# Fitting a nanobody to a strand of an MBL fold metallo-hydrolase

A leucine on a β-strand of the target, an MBL fold metallo-hydrolase from Corynebacterium, offers a nanobody both a backbone to pair with and a hydrophobic side chain to lean on. The target sequence may cover just one domain of the protein. All structures and binding effects described here are computed estimates, and none has been tested experimentally.

Target: MHNRRFNPVLVTSPVRTRSDLFGALANVLYPAERRAPTNLDGLADLLRETRVRRVIVSHWELNDDDSRQLSRVFKDVGVELVR

Starting nanobody: QVQLVESGGGLVQAGDSLRLSCAASGRTSGIHAMAWFRQAPGKEREFVAAIIFIDRSTYYADSVRGRFTISKDNAKNTVNLRMNSLKSEDTAIYYCAAIVKGVIAGLDEEEYYNYWGQGTQVTVSS

Predicted complex (target, then binder):
Amino acid sequence: MHNRRFNPVLVTSPVRTRSDLFGALANVLYPAERRAPTNLDGLADLLRETRVRRVIVSHWELNDDDSRQLSRVFKDVGVELVR
Amino acid sequence: QVQLVESGGGLVQAGDSLRLSCAASGRTSGIHAMAWFRQAPGKEREFVAAIIFIDRSTYYADSVRGRFTISKDNAKNTVNLRMNSLKSEDTAIYYCAAIVKGVIAGLDEEEYYNYWGQGTQVTVSS
């Protein structure tokens, strides 16, 4: 196991929208004054900057299109998504 | 709402093995992760190991990696800690803890754990 700090991130609340995921990640990975991302490019930046290696979401409730787009961002950045 | 009961502690000699168990009861369907922490006399409680239920991934403190194994019994609400090659510095009260809710960015952070057991004493004599 590598660095345990910020890794993994476990989201236990339902993720129903992109904003739910972005907010959850920013809340625990960014300083309090830093705003959550609002788009996929912003999500990619968050994942790169924070060096999170794995994100686990217990209740993934996004539609297929959002799920595909988000999974692609995680894959492209090299962060594991467990949903 | 969730009760955690540790068992399996005792007095052993350095080099011995020991197996701790943590039985969860109550509203256990909402448990997302369970962990072991330990507290030696005069020290702060420290993380030992955790297991995440959805993917069964495991995480260990550096001091126990390679010697301790955390596992979950699929048929029961029981999490085990098998401790091999025990050392005197492993002497502590071992606590089981569970995560039911939140966004967690550090499995080693006590604040994320919603429920705790009473602890079981492990003493390793040299």

Numbering runs sequentially along each chain and follows no antibody scheme. The leucine is the target's L10. In the starting model, the nanobody's CDR3 runs alongside it, with I104 making a backbone hydrogen bond to L10 and G102 making one to target T12. CDR1 reaches target T12 and S58, while CDR2 meets target P8, R54 and I56.

Each variant is built on the best design so far and compared with it. All mutations are in the nanobody.

## 1. Y59F and V103M

Together, Y59F in CDR2 and V103M in CDR3 make the modelled interaction much weaker. Before the change, Y59 rests on target P8 and hydrogen-bonds to target R54, while V103 sits among the target's V11, A24 and V28. Phenylalanine lacks the tyrosine hydroxyl, and methionine is longer and more flexible than valine. Either could be costly, but the variant has no reliable pose to inspect, and it is dropped.

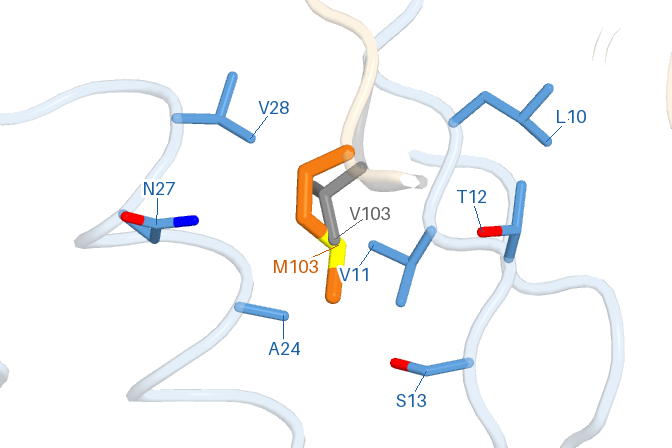
V103M near target V11, A24 and V28, with the old side chain in gray, the new one in orange and target residues in blue. Here and below, any dashes link polar atoms that lie close in one sampled model; the text goes by what most predictions agree on, which may be fewer bonds.

## 2. H32V

With H32V in CDR1, the modelled interaction weakens. The histidine lies against target T12 and hydrogen-bonds to target S58. Valine keeps the T12 contact and adds one with target L10, but its side chain cannot hydrogen-bond. The extra packing apparently does not repay the lost polar contact, so H32 stays.

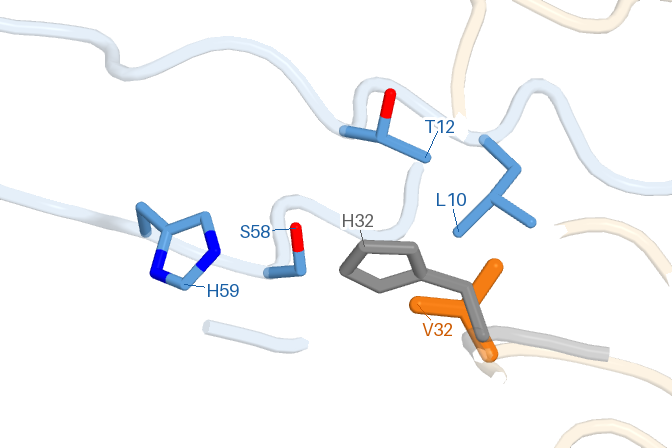
H32V with target L10, T12, S58 and H59.

## 3. A33Y

A33Y, also in CDR1, weakens the modelled interaction sharply. Alanine only grazes target L10, whereas tyrosine packs against it. Elsewhere, the nanobody's Y59 gains contact with target F6, and its D108 loses a salt bridge to target R4. These distant changes suggest that accommodating the large ring shifts the interface. Alanine is kept.

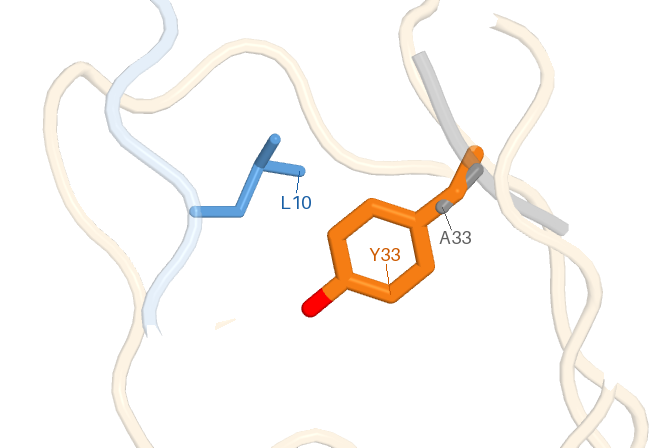
A33Y beside target L10.

## 4. K101E and A105P

The CDR3 pair K101E and A105P makes the modelled interaction stronger. Position 101 only brushes target T12, whether as lysine or glutamate. A105 contacts target F6 and V28, and proline retains just V28, so the contacts do not explain the gain.

Proline may stiffen the loop in a useful shape, or the charge reversal may suit this arginine-rich target. Neither mutation is tested alone, and both are carried forward in the new best design so far.

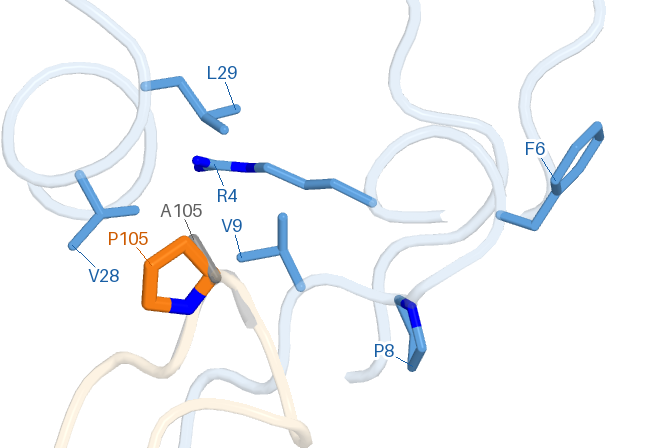
A105P with target residues including F6, V9 and V28.

## 5. D55S and G102A

Combining D55S in CDR2 with G102A in CDR3 leaves a far weaker modelled interaction. In the best design so far, D55 forms a salt bridge with target R54 and touches target V82, and G102 hydrogen-bonds through its backbone to target T12. Serine removes the charge, while alanine adds a methyl group where the chains run close together. No dependable pose emerges, and both mutations are discarded.

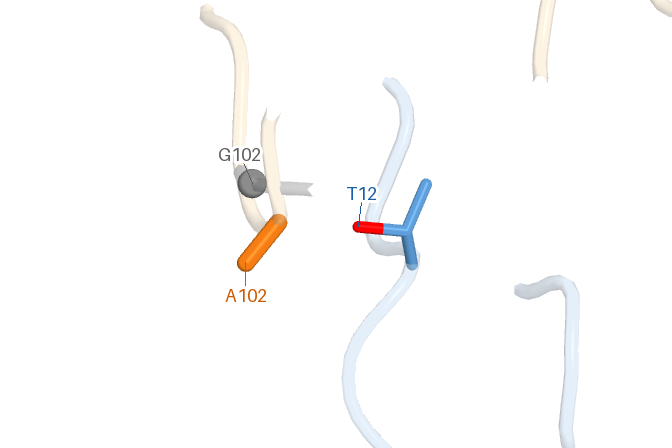
G102A next to target T12.

## 6. V103R and P105R

The modelled interaction falls off steeply with V103R and P105R in CDR3. At 103, arginine still touches target A24 and V28 but loses the contact valine makes with V11. At 105, it keeps proline's contact with target V28 and also reaches L29. These partners are all hydrophobic, so the likely problem is placing long, charged side chains on a surface that cannot balance their charge. Valine and proline remain.

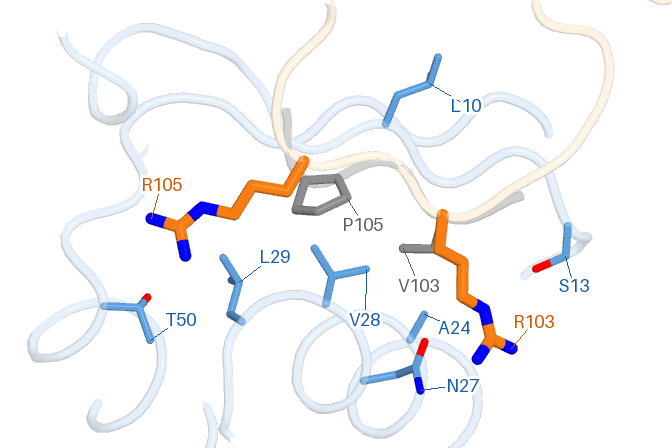
V103R and P105R with target residues including A24, V28 and L29.

## 7. N114Q

N114Q, late in CDR3, strengthens the modelled interaction. Neither asparagine nor glutamine makes a lasting contact with the target, so the interface offers no direct explanation. The slightly longer amide might influence how the loop sits on the nanobody, though that is conjecture. Q114 joins E101 and P105 in the best design so far.

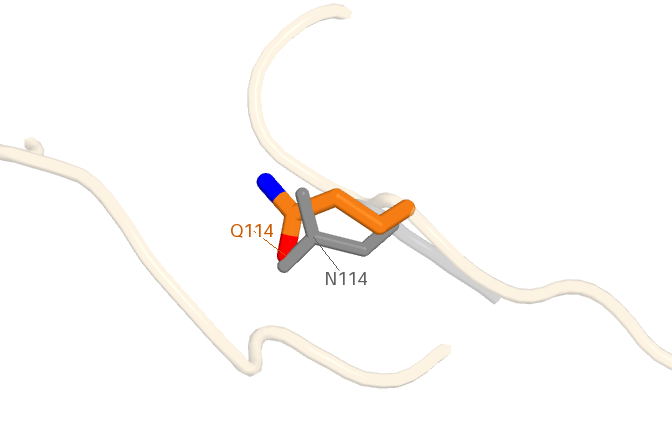
N114Q, with no target residue close enough to be drawn.

## 8. G102K

Introducing G102K in CDR3 gives a much weaker modelled interaction. Lysine keeps a hydrogen bond from its backbone to target T12, but the backbone-to-backbone pairing that glycine makes there is gone. Glycine takes up minimal space and can adopt backbone angles that strain other residues, and either property could matter here. It is retained.

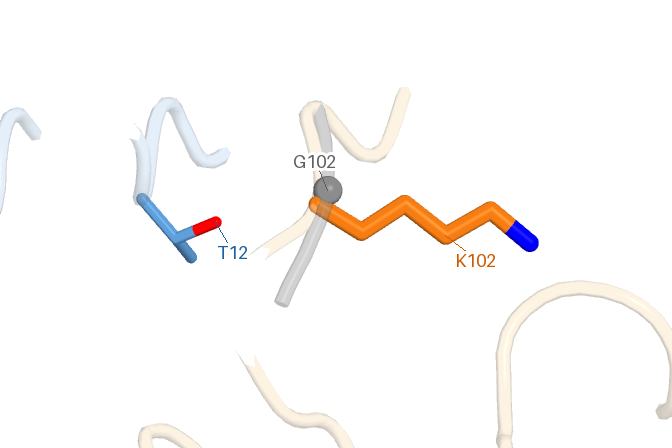
G102K beside target T12.

## 9. I104L

Under I104L in CDR3, the modelled interaction gets weaker. Leucine preserves the backbone hydrogen bond to target L10 but loses isoleucine's packing against that residue. The nanobody's I99 now touches L10 and its G106 pairs with the backbone of target P8, without making up the difference.

Since the two side chains are isomers, shape is the probable cause. Isoleucine branches at the β-carbon, which favors an extended backbone and puts its bulk near the neighboring strand. I104 stays.

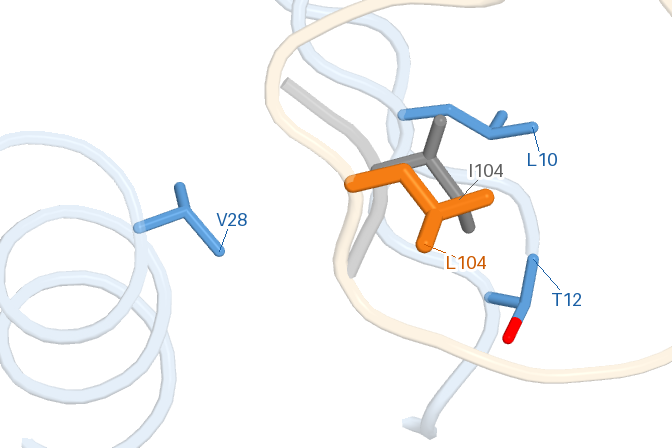
I104L with target L10, T12 and V28.

## 10. P105S and L107I

A weaker modelled interaction follows from P105S and L107I, both in CDR3. Serine still touches target V28, as proline does, but isoleucine loses leucine's contact with target P8. The nanobody's I54 meanwhile gains contact with target I56. The cost could come from the missing P8 packing, a more flexible loop, or both, and the pair is set aside.

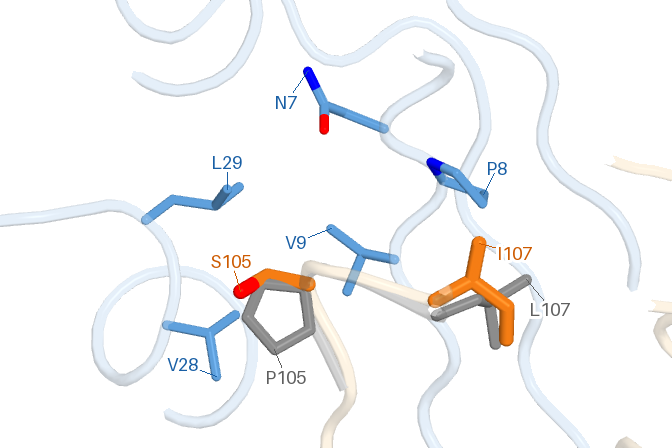
P105S and L107I with target residues including P8 and V28.

## 11. Y59S

Y59S in CDR2 weakens the modelled interaction. Tyrosine both packs on target P8 and hydrogen-bonds to target R54, whereas serine holds no consistent contact. Serine has a hydroxyl too, but presumably needs the length of the ring to deliver it to the arginine. Y59 is kept.

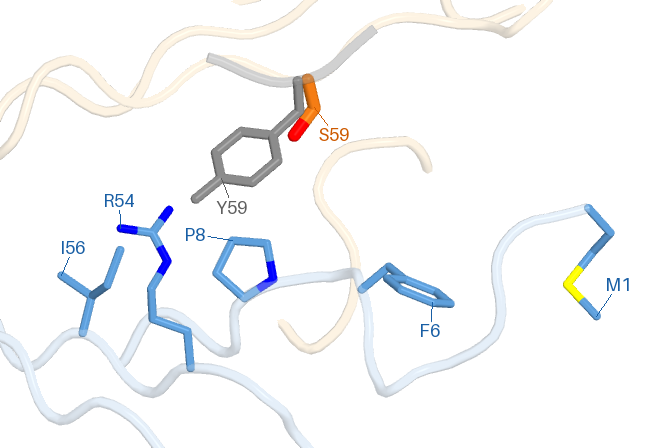
Y59S with target residues including P8, R54 and I56.

## 12. I104R and D108K

With I104R and D108K in CDR3, the modelled interaction becomes far weaker. I104 normally pairs with and packs against target L10, and D108 hydrogen-bonds to target N7 in the best design so far. The variant cannot be placed with confidence. Putting charge beside the leucine and bringing lysine near the target's R4 and R5 are both plausible penalties. Neither mutation is kept.

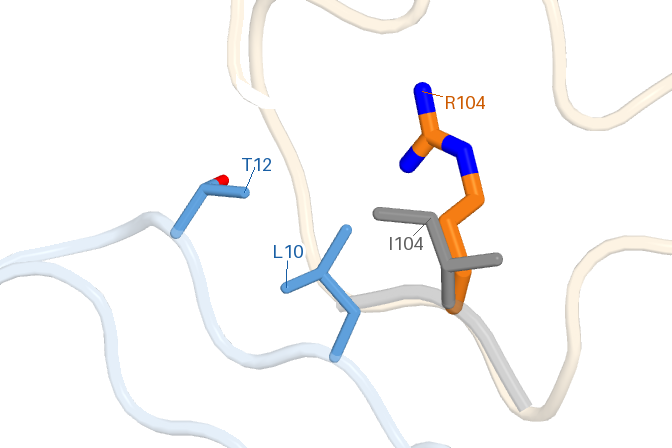
I104R near target L10 and T12.

## 13. V103F and L107I

The CDR3 mutations V103F and L107I weaken the modelled interaction greatly. They replace the valine that fits among target V11, A24 and V28 and the leucine that covers target P8, and the resulting pose is uncertain. L107I also appears in variant 10, where the loss is milder, which hints that phenylalanine is too bulky at 103. That comparison is indirect, because variant 10 also changes position 105. The variant is dropped.

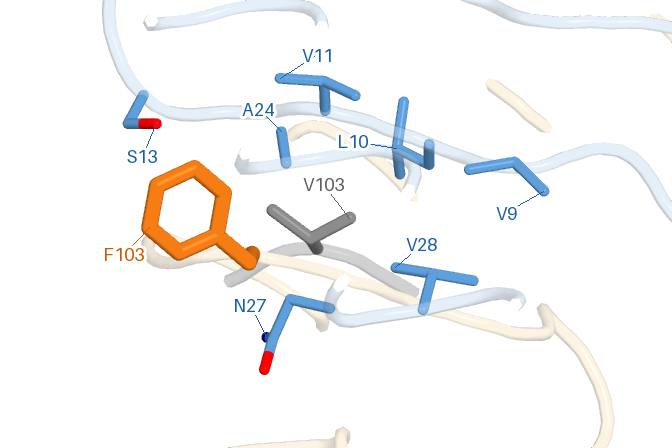
V103F with target residues including V11, A24 and V28.

## 14. I54D and D108Y

Pairing I54D in CDR2 with D108Y in CDR3 makes the modelled interaction much weaker. Aspartate keeps isoleucine's contact with target S58, adds a hydrogen bond to it and touches target I56. Tyrosine trades the hydrogen bond to target N7 for one to the backbone of target R4, and packs against both residues.

The richer contacts do not account for the loss. Partly burying the new aspartate, or removing a negative charge near the target's arginines, may outweigh them. I54 and D108 remain.

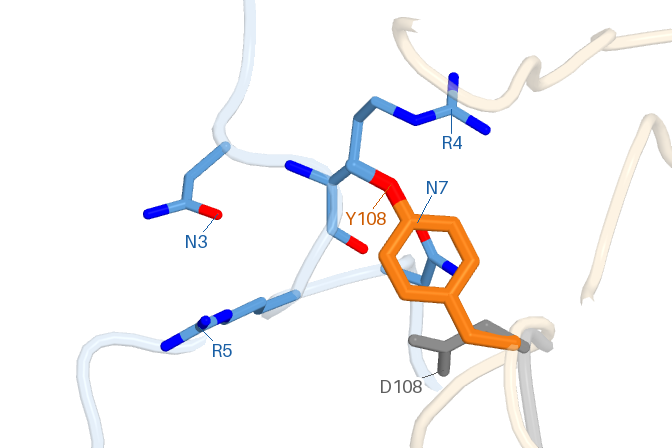
D108Y with target N3, R4, R5 and N7.

## 15. G106T and L107D

G106T and L107D, neighbors in CDR3, bring a large drop in the modelled interaction. Beforehand, G106 lightly touches target N7 and L107 lies on target P8. With no trustworthy pose, the causes can only be inferred: threonine may restrict the loop, and a carboxylate is a poor substitute for leucine against a proline ring. Both mutations are rejected.

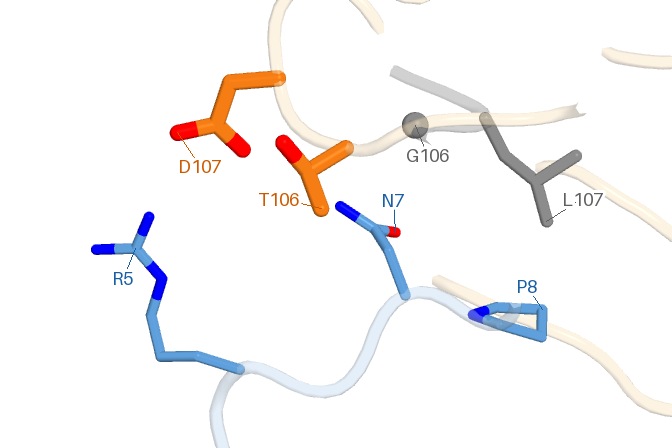
G106T and L107D, laid onto the earlier design's pose, with target R5, N7 and P8.

## 16. G102S

The modelled interaction is far weaker with G102S in CDR3. Serine preserves glycine's hydrogen bonding to target T12 and adds contact with target S13, so lost contacts are not the explanation. Together with the lysine result, this suggests that the position tolerates side chains poorly, perhaps through crowding or backbone strain. Glycine stays.

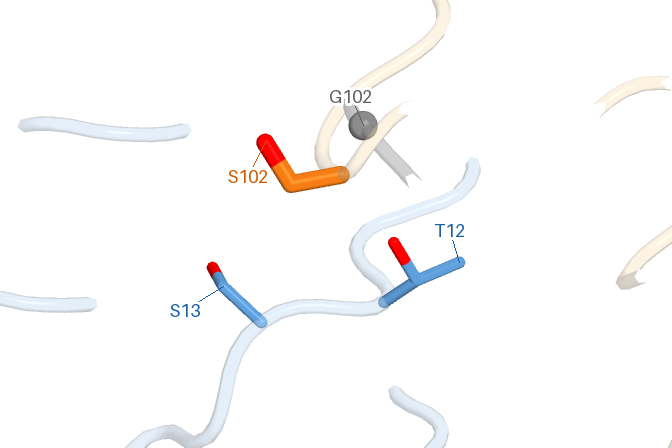
G102S with target T12 and S13.

## 17. Y59P and I104H

Y59P in CDR2 and I104H in CDR3 together give a much weaker modelled interaction. Proline loses tyrosine's contacts with target P8 and R54. Histidine, like leucine before it, keeps the backbone bond to target L10 without packing against it.

The nanobody's I99 again touches L10, while its G106 pairs with P8 and its I52 packs there. These adjustments apparently cannot replace the original side chains, and the variant is not kept.

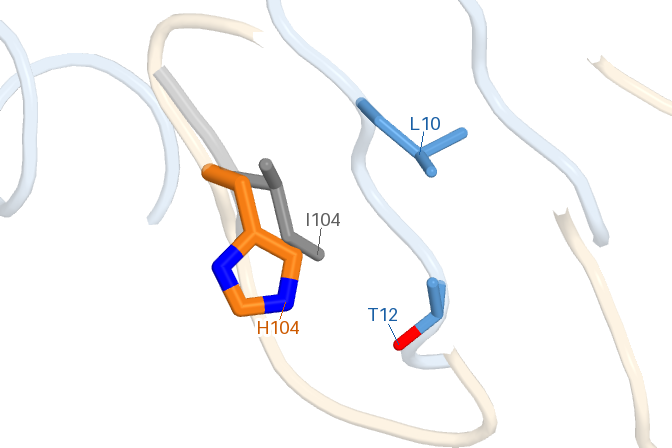
Close-up of I104H with target L10 and T12.

## The best design and what the target asks for

The best design overall is variant 7, which carries K101E, A105P and N114Q. Its modelled interaction is much stronger than that of the starting nanobody, and its interface is predicted with confidence.

Final nanobody: QVQLVESGGGLVQAGDSLRLSCAASGRTSGIHAMAWFRQAPGKEREFVAAIIFIDRSTYYADSVRGRFTISKDNAKNTVNLRMNSLKSEDTAIYYCAAIVEGVIPGLDEEEYYQYWGQGTQVTVSS

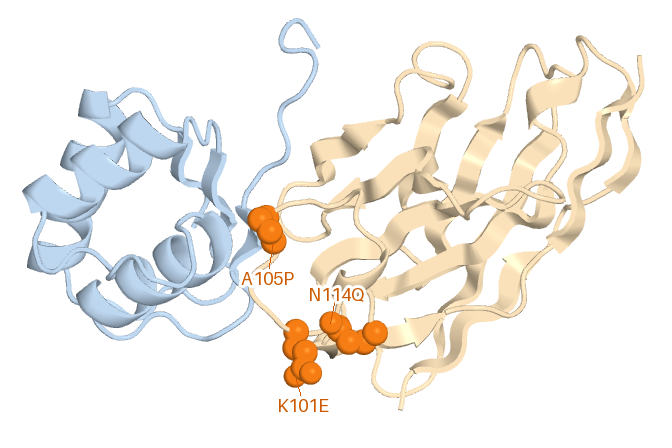
The whole final complex, with the target in pale blue, the nanobody in pale orange and side chains that differ from the start as orange spheres.

The predictions favor a CDR3 that pairs backbone to backbone with target L10 and T12, using glycine at 102 and β-branched isoleucine at 104. They also favor compact hydrophobic side chains beside this pairing, with V103 against target V11, A24 and V28, P105 against V28, and L107 on P8. The evidence for those three positions comes only from combined mutations. E101 and Q114 belong to the preferred design but have no clear role in contact.

Around this core, the models favor polar groups that can reach their partners. The nanobody's H32 bonds to target S58 and its D108 to target N7. Its D55, S57 and Y59 converge on target R54, with the tyrosine ring also covering P8, while its I52 and I54 pack against target I56 and S58, respectively.

The predictions argue against a side chain at 102, a bulky ring at 33, and replacing H32, Y59 or I104. More tentatively, they disfavor larger residues at 103 and charges facing the hydrophobic surfaces. Added contacts alone are a poor guide here, since several variants gain them while their modelled interaction gets weaker.